Minibinder substitutions against Ferrimicrobium HisH

The target was HisH from Ferrimicrobium, the subunit of imidazole glycerol phosphate synthase that supplies ammonia for histidine biosynthesis. The site spanned helices, strands and loops, with aromatic and charged side chains side by side. All structures and outcomes here were computed, and no affinity was measured.

Target sequence: MDVAVLDYGIGNLGSLSNALSYLGHRAILVRDPSQLDGFERAILPGVGHFGACASRLREAGFESAIIQRVQAGQWLLGICVGMQLLFEGSDESGEPGLGILPGRVERMRPDVRLPEMQWNRLIIDEPRSMMFAAVPDDPWVYFVHSFAVRESVDAVAWEDYGTRYVAAVARGSLLGVQFHPEKSAHTGLNILASALTDEADSR

Starting binder, 85 residues: HESDEDLDIQLAQLFENFDFSIDEAETLERILRAPGSEAGEVILKYLDAFDGDNPEDLKNSPYYRMLWLLYERLERSGSRRRRRR

Each candidate was built on the best design so far and compared with it, beginning with the starting binder.

The first candidate carried A12I in the binder's first helix, where alanine grazed the target's Pro115, Met117 and Val144. It was predicted to bind more weakly and was dropped. No reliable pose emerged, so it was unclear how the larger, branched side chain sat.

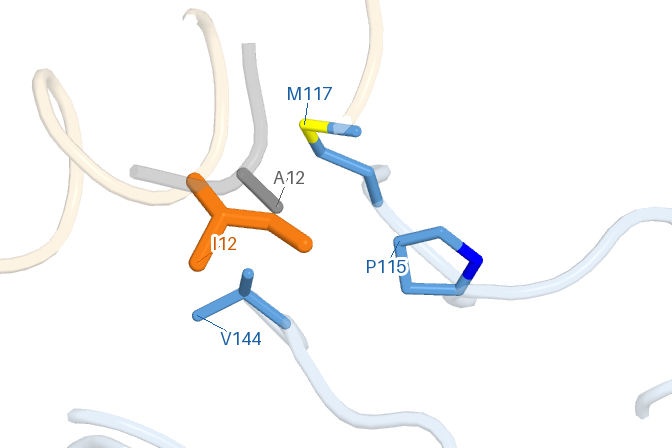
A12I near the target's Pro115, Met117 and Val144, with the old side chain gray, the new one orange and target residues blue. These views use one predicted model apiece and draw its polar contacts as dashes; the text counts only contacts that most of the models share.

The next candidate combined D4S, L32V and S77V. The binder's Leu32, in the second helix, rested on the target's Trp119, while its Asp4 and Ser77 brushed the target's Arg113. Predicted affinity decreased. The model could not place this binder with confidence, and the loss could not be assigned to one substitution.

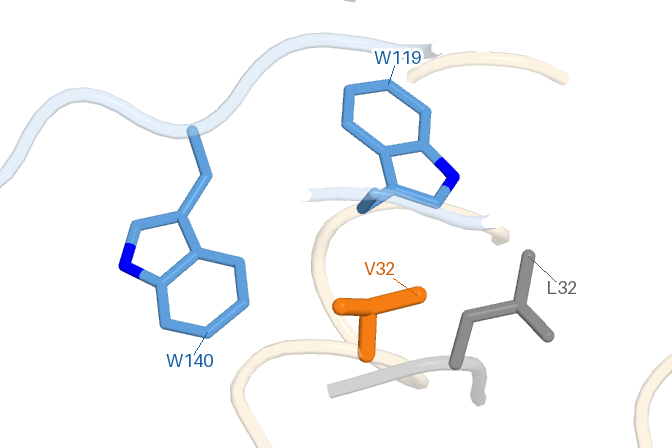
L32V beside the target's Trp119 and Trp140.

Another candidate grouped A12I, D19I and A25L. The binder's Ala12 had only its light contacts, its loop residue Asp19 hydrogen-bonded to the target's Asn12, Gly14 and Ser15, and its Ala25, in the second helix, lay against the target's Ala185. This design was predicted to bind more tightly, and all three substitutions were carried forward. Ile12 now packed against the target's Val144, Ile19 against Gly14 and Asn18, and Leu25 against Lys183 and Ala185. The binder's Phe15 shifted from the target's Met117 to Trp119, and its Glu16 lost contacts with Val144 and Lys183. Added nonpolar contact may have outweighed the lost hydrogen bonds. Since A12I alone had lowered predicted affinity, the gain probably depended on one or both of its companions.

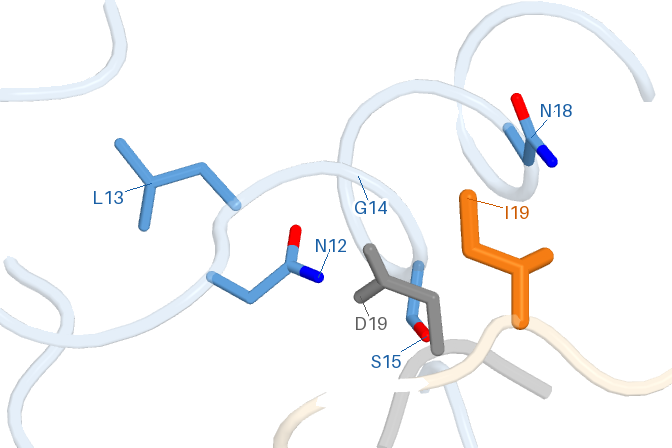
D19I among the target's Asn12, Gly14, Ser15 and Asn18.

L25E then put a charge in place of the leucine lying on the target's Lys183 and Ala185. Predicted affinity fell sharply, and no dependable pose remained. Although glutamate might seem a natural partner for lysine, this spot probably called for nonpolar packing, and burying a carboxylate is costly.

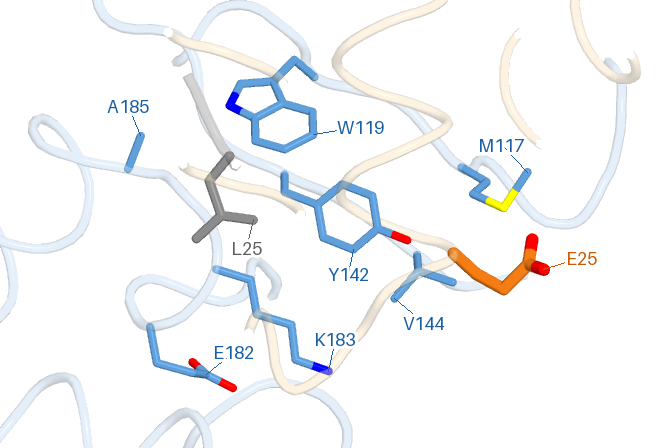
L25E overlaid on the earlier pose, near the target's Trp119, Glu182, Lys183 and Ala185.

F15M replaced a ring in the first helix that contacted the target's Trp119 and Tyr142, at a residue with a backbone hydrogen bond to the target's Lys183. Predicted affinity increased, making this the best design so far. Methionine kept all those interactions and also packed against Lys183. Its flexible chain probably fitted between the aromatic rings and the lysine more easily than a rigid phenyl group.

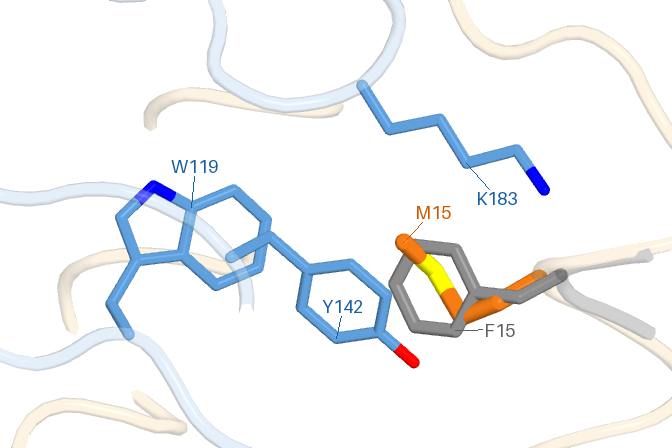
F15M with the target's Trp119, Tyr142 and Lys183.

E16L, I22M and S77E came together. The binder's Glu16 touched the target's Val47, its Ile22 nestled against the target's Tyr22, His186 and Leu189, and its Ser77 had no lasting contact. The candidate was predicted to bind far more weakly. With three changes and no trustworthy pose, the cause stayed unresolved.

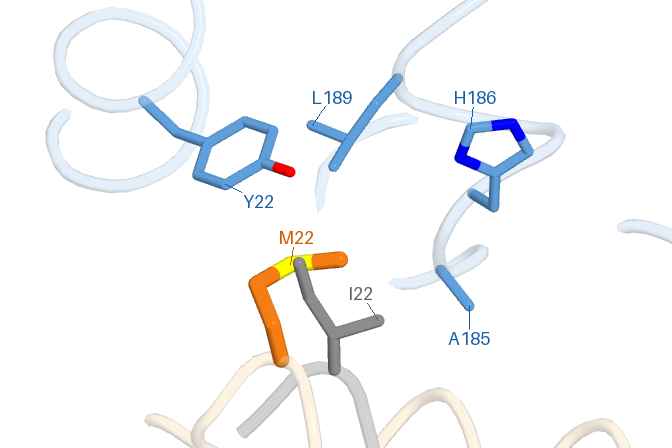
I22M beside the target's Tyr22, His186 and Leu189.

D8Y exchanged an aspartate in the first helix, salt-bridged to the target's Arg113, for tyrosine. The result was a large decrease in predicted affinity. The complex was too uncertain to show new contacts, though losing the charge pair may have mattered in this version of the binder.

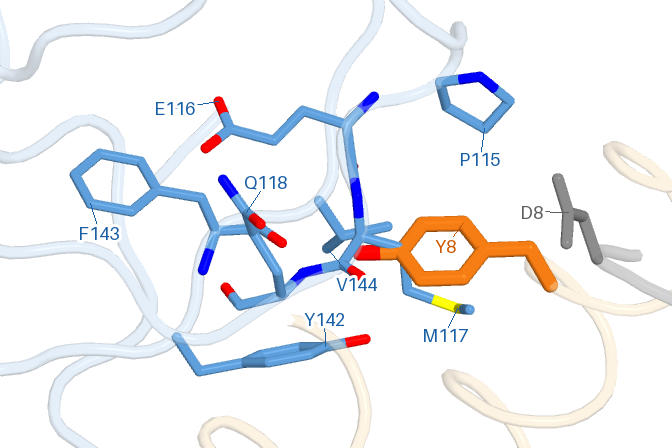
D8Y overlaid on the earlier pose, near the target's Pro115, Met117, Tyr142 and Val144.

In L32D, aspartate replaced the leucine resting on the target's Trp119. This candidate was predicted to bind more tightly and became the best design so far. Asp32 still contacted Trp119, reached the target's Gln118 and formed a hydrogen bond to the Trp119 backbone. Elsewhere, the binder's Asp8, Leu25 and Glu29 gained packing against the target's Met117, Trp119 and Trp140, respectively. A short polar side chain could satisfy a backbone group on the strand, which leucine could not, and this may have seated the helix better.

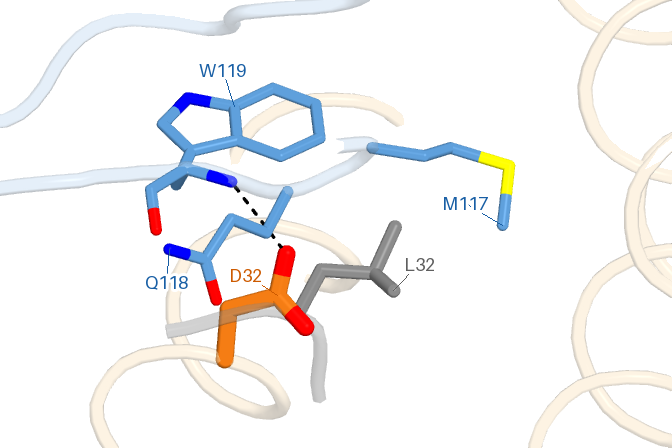
L32D next to the target's Met117, Gln118 and Trp119.

The following candidate held D8L, E16A and L25A. The binder's Asp8 engaged the target's Arg113 and Met117, Glu16 skimmed Asn12, Val47 and Lys183, and Leu25 lay against Trp119, Lys183 and Ala185. Predicted affinity dropped steeply, leaving no convincing pose. Removing a salt bridge and trimming a well-packed leucine were both plausible costs, but the three effects could not be separated.

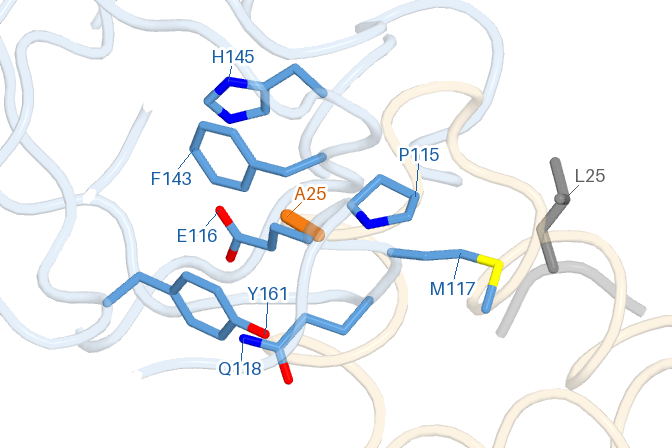
L25A overlaid on the earlier pose, with the target's Pro115, Met117, Gln118 and Phe143.

R65Q altered an arginine in the fifth helix that had no persistent contact with the target. Predicted affinity was essentially unchanged, and the arginine stayed. Glutamine made no steady contact either, as suited a position away from the interface.

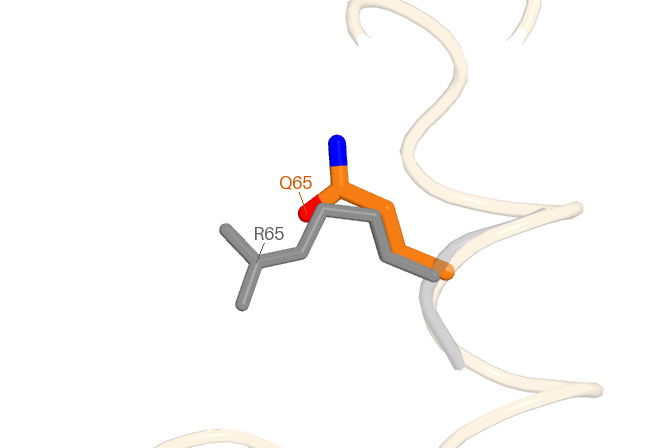
R65Q, with no target residue close enough to draw.

M15S, E26S and D32N were tested as a set. The binder's Met15 packed against the target's Tyr142 and Lys183, Glu26 grazed Ala185 and His186, and Asp32 contacted Gln118 and Trp119, hydrogen-bonding to the latter's backbone. The design was predicted to bind much more weakly. Ser15 gained a hydrogen bond to the target's Tyr142 but lost the packing on Lys183, and the binder's Glu29 lost contact with the target's Trp140. Ser26 and Asn32 kept their predecessors' contacts. The smaller side chain at 15 may have left a gap, though the removal of two negative charges could also have contributed.

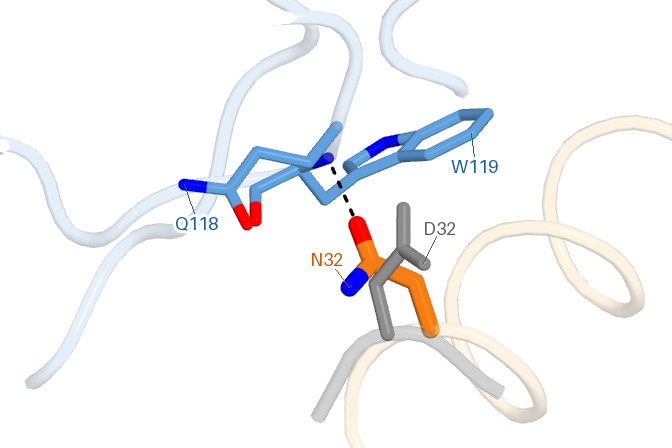
D32N beside the target's Gln118 and Trp119.

E26D, D32Y and R73Y made up the next candidate. The binder's Glu26 lightly met the target's Ala185 and His186, and Asp32 held the backbone of the target's Trp119. In the fifth helix, the binder's Arg73 lay against the target's Met117 and the like-charged Arg113. Predicted affinity decreased greatly, and no pose could be trusted. A bulky ring at 32 may have disrupted the close approach to the strand, but that substitution was not isolated.

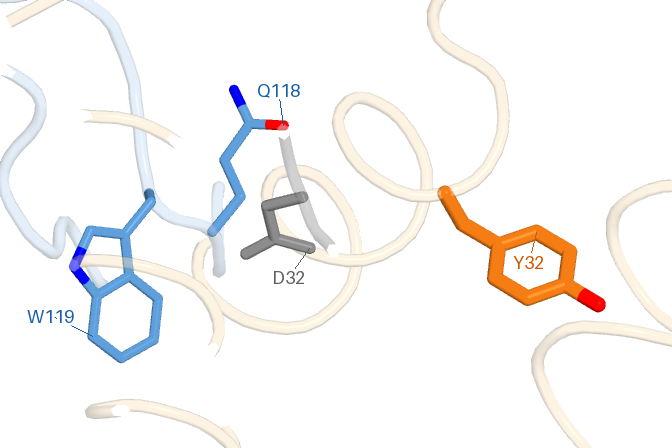
D32Y overlaid on the earlier pose, by the target's Gln118 and Trp119.

D8Y was then tried in the design containing Asp32, where the binder's Asp8 paired with the target's Arg113 and touched Met117. This time predicted affinity held about level, and the substitution was not kept. Tyr8 packed against the target's Arg113, Pro115 and Met117 and hydrogen-bonded to the backbone of the last two. The binder's Asp4 took over the salt bridge and its Glu26 drew closer to the target's Ala185 and His186, while its Leu25, Glu29 and Arg73 each lost a contact. Gains and losses seemed to cancel. The contrast with the earlier D8Y candidate suggested that Asp32 helped the interface tolerate this change.

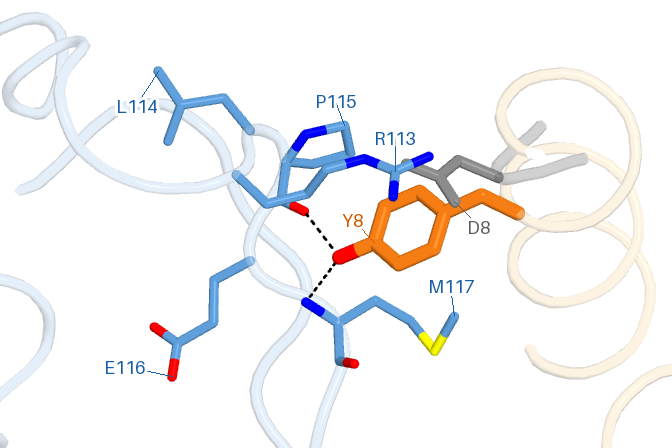
D8Y alongside the target's Arg113, Pro115 and Met117.

L25I swapped the leucine packed against the target's Trp119, Lys183 and Ala185 for its isomer. The candidate was predicted to bind far more weakly. Isoleucine retained Trp119 and Ala185 but no longer packed against Lys183. Branching closer to the backbone probably gave it the wrong shape for this space, so nonpolar character alone was not enough.

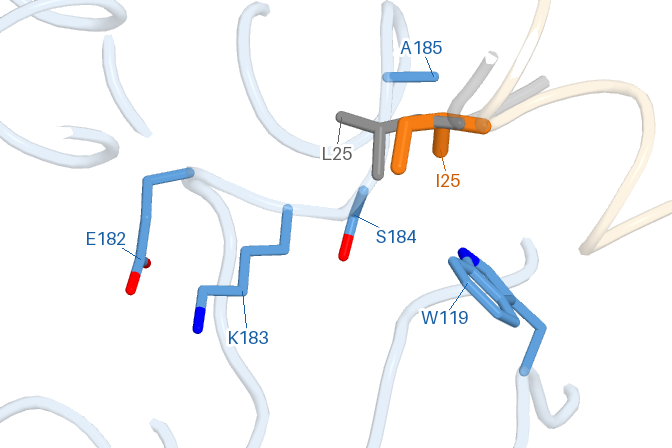
L25I among the target's Trp119, Lys183 and Ala185.

E16M changed a glutamate in the first helix that only skimmed the target's Asn12, Val47 and Lys183. Predicted affinity decreased markedly, and the binder could not be placed reliably. Such faint contacts did not explain so large an effect.

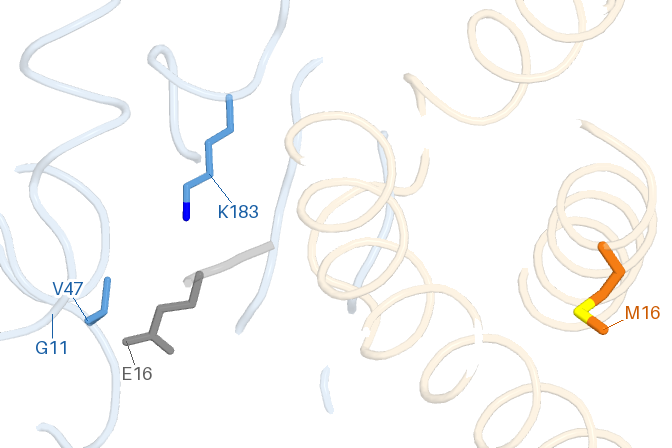
E16M overlaid on the earlier pose, near the target's Gly11, Val47 and Lys183.

E26D, now on its own, shortened the acidic side chain that grazed the target's Ala185 and His186. Predicted affinity stayed about the same, so glutamate was retained. Aspartate made the same light contacts. This suggested that the earlier loss with E26D, D32Y and R73Y had come from one or both tyrosines.

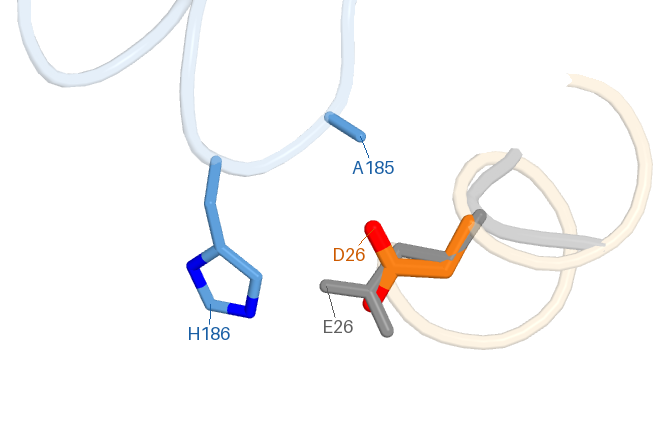
E26D next to the target's Ala185 and His186.

A further candidate joined E16L, L25R and D32P. The binder's Glu16 lay lightly by the target's Asn12, Val47 and Lys183, Leu25 packed against Trp119, Lys183 and Ala185, and Asp32 contacted Gln118 and bonded to the Trp119 backbone. Much weaker binding was predicted, with no credible pose. Arginine would bring a positive charge beside the target's lysine, and proline could distort the helix while removing the hydrogen bond, but no single cause could be identified.

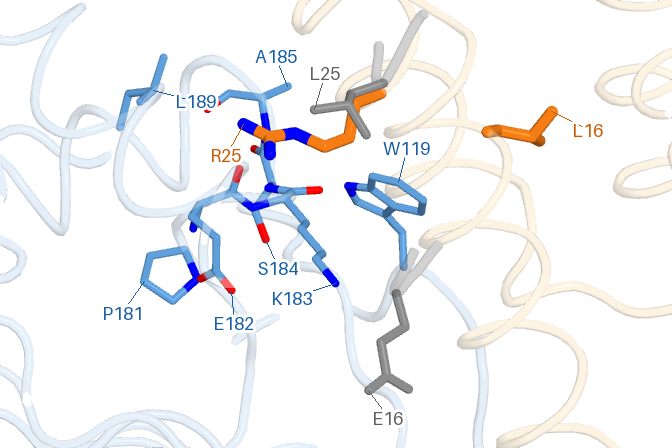
L25R and E16L overlaid on the earlier pose, near the target's Trp119, Glu182, Lys183 and Ala185.

S77M lengthened a serine in the fifth helix that brushed the target's Arg113. There was no appreciable change in predicted affinity, and serine stayed. Methionine also only brushed the arginine, apparently finding nothing more to pack against.

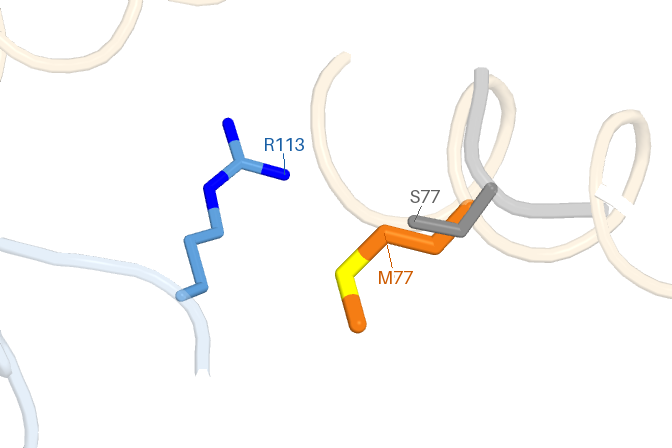
S77M near the target's Arg113.

The best design overall was the one reached with L32D, carrying A12I, F15M, D19I, A25L and L32D. It was predicted to bind far more tightly than the starting binder, and its interface was modelled with confidence.

Final sequence: HESDEDLDIQLIQLMENFIFSIDELETLERIDRAPGSEAGEVILKYLDAFDGDNPEDLKNSPYYRMLWLLYERLERSGSRRRRRR

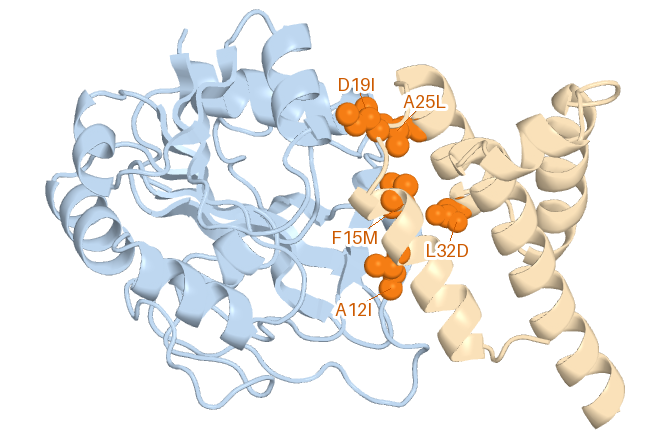
The final complex, with the target pale blue, the binder pale orange and side chains that differ from the start shown as orange spheres.

The predictions favored a binder with well-fitted nonpolar side chains around the target's Trp119, Tyr142, Lys183 and Ala185: flexible methionine at binder position 15 and leucine at 25, where neither isoleucine nor glutamate served. They also favored aspartate at 32, hydrogen-bonded to the backbone of the target's Trp119. Isoleucines at 12 and 19 extended the packing to the target's Val144 and Asn18, though their benefit appeared only in combination with Leu25. In the final model, the binder's Ile22 covered the target's Tyr22 and Leu189, and its Asp8 and Arg33 formed salt bridges with the target's Arg113 and Asp138.

The predictions argued against changing the charge or shape of the binder's Leu25, and against nonpolar replacements for its Glu16, which accompanied a large loss every time. Tyrosine at 8 was neutral at best, and the single substitutions at binder positions 26, 65 and 77 made little difference.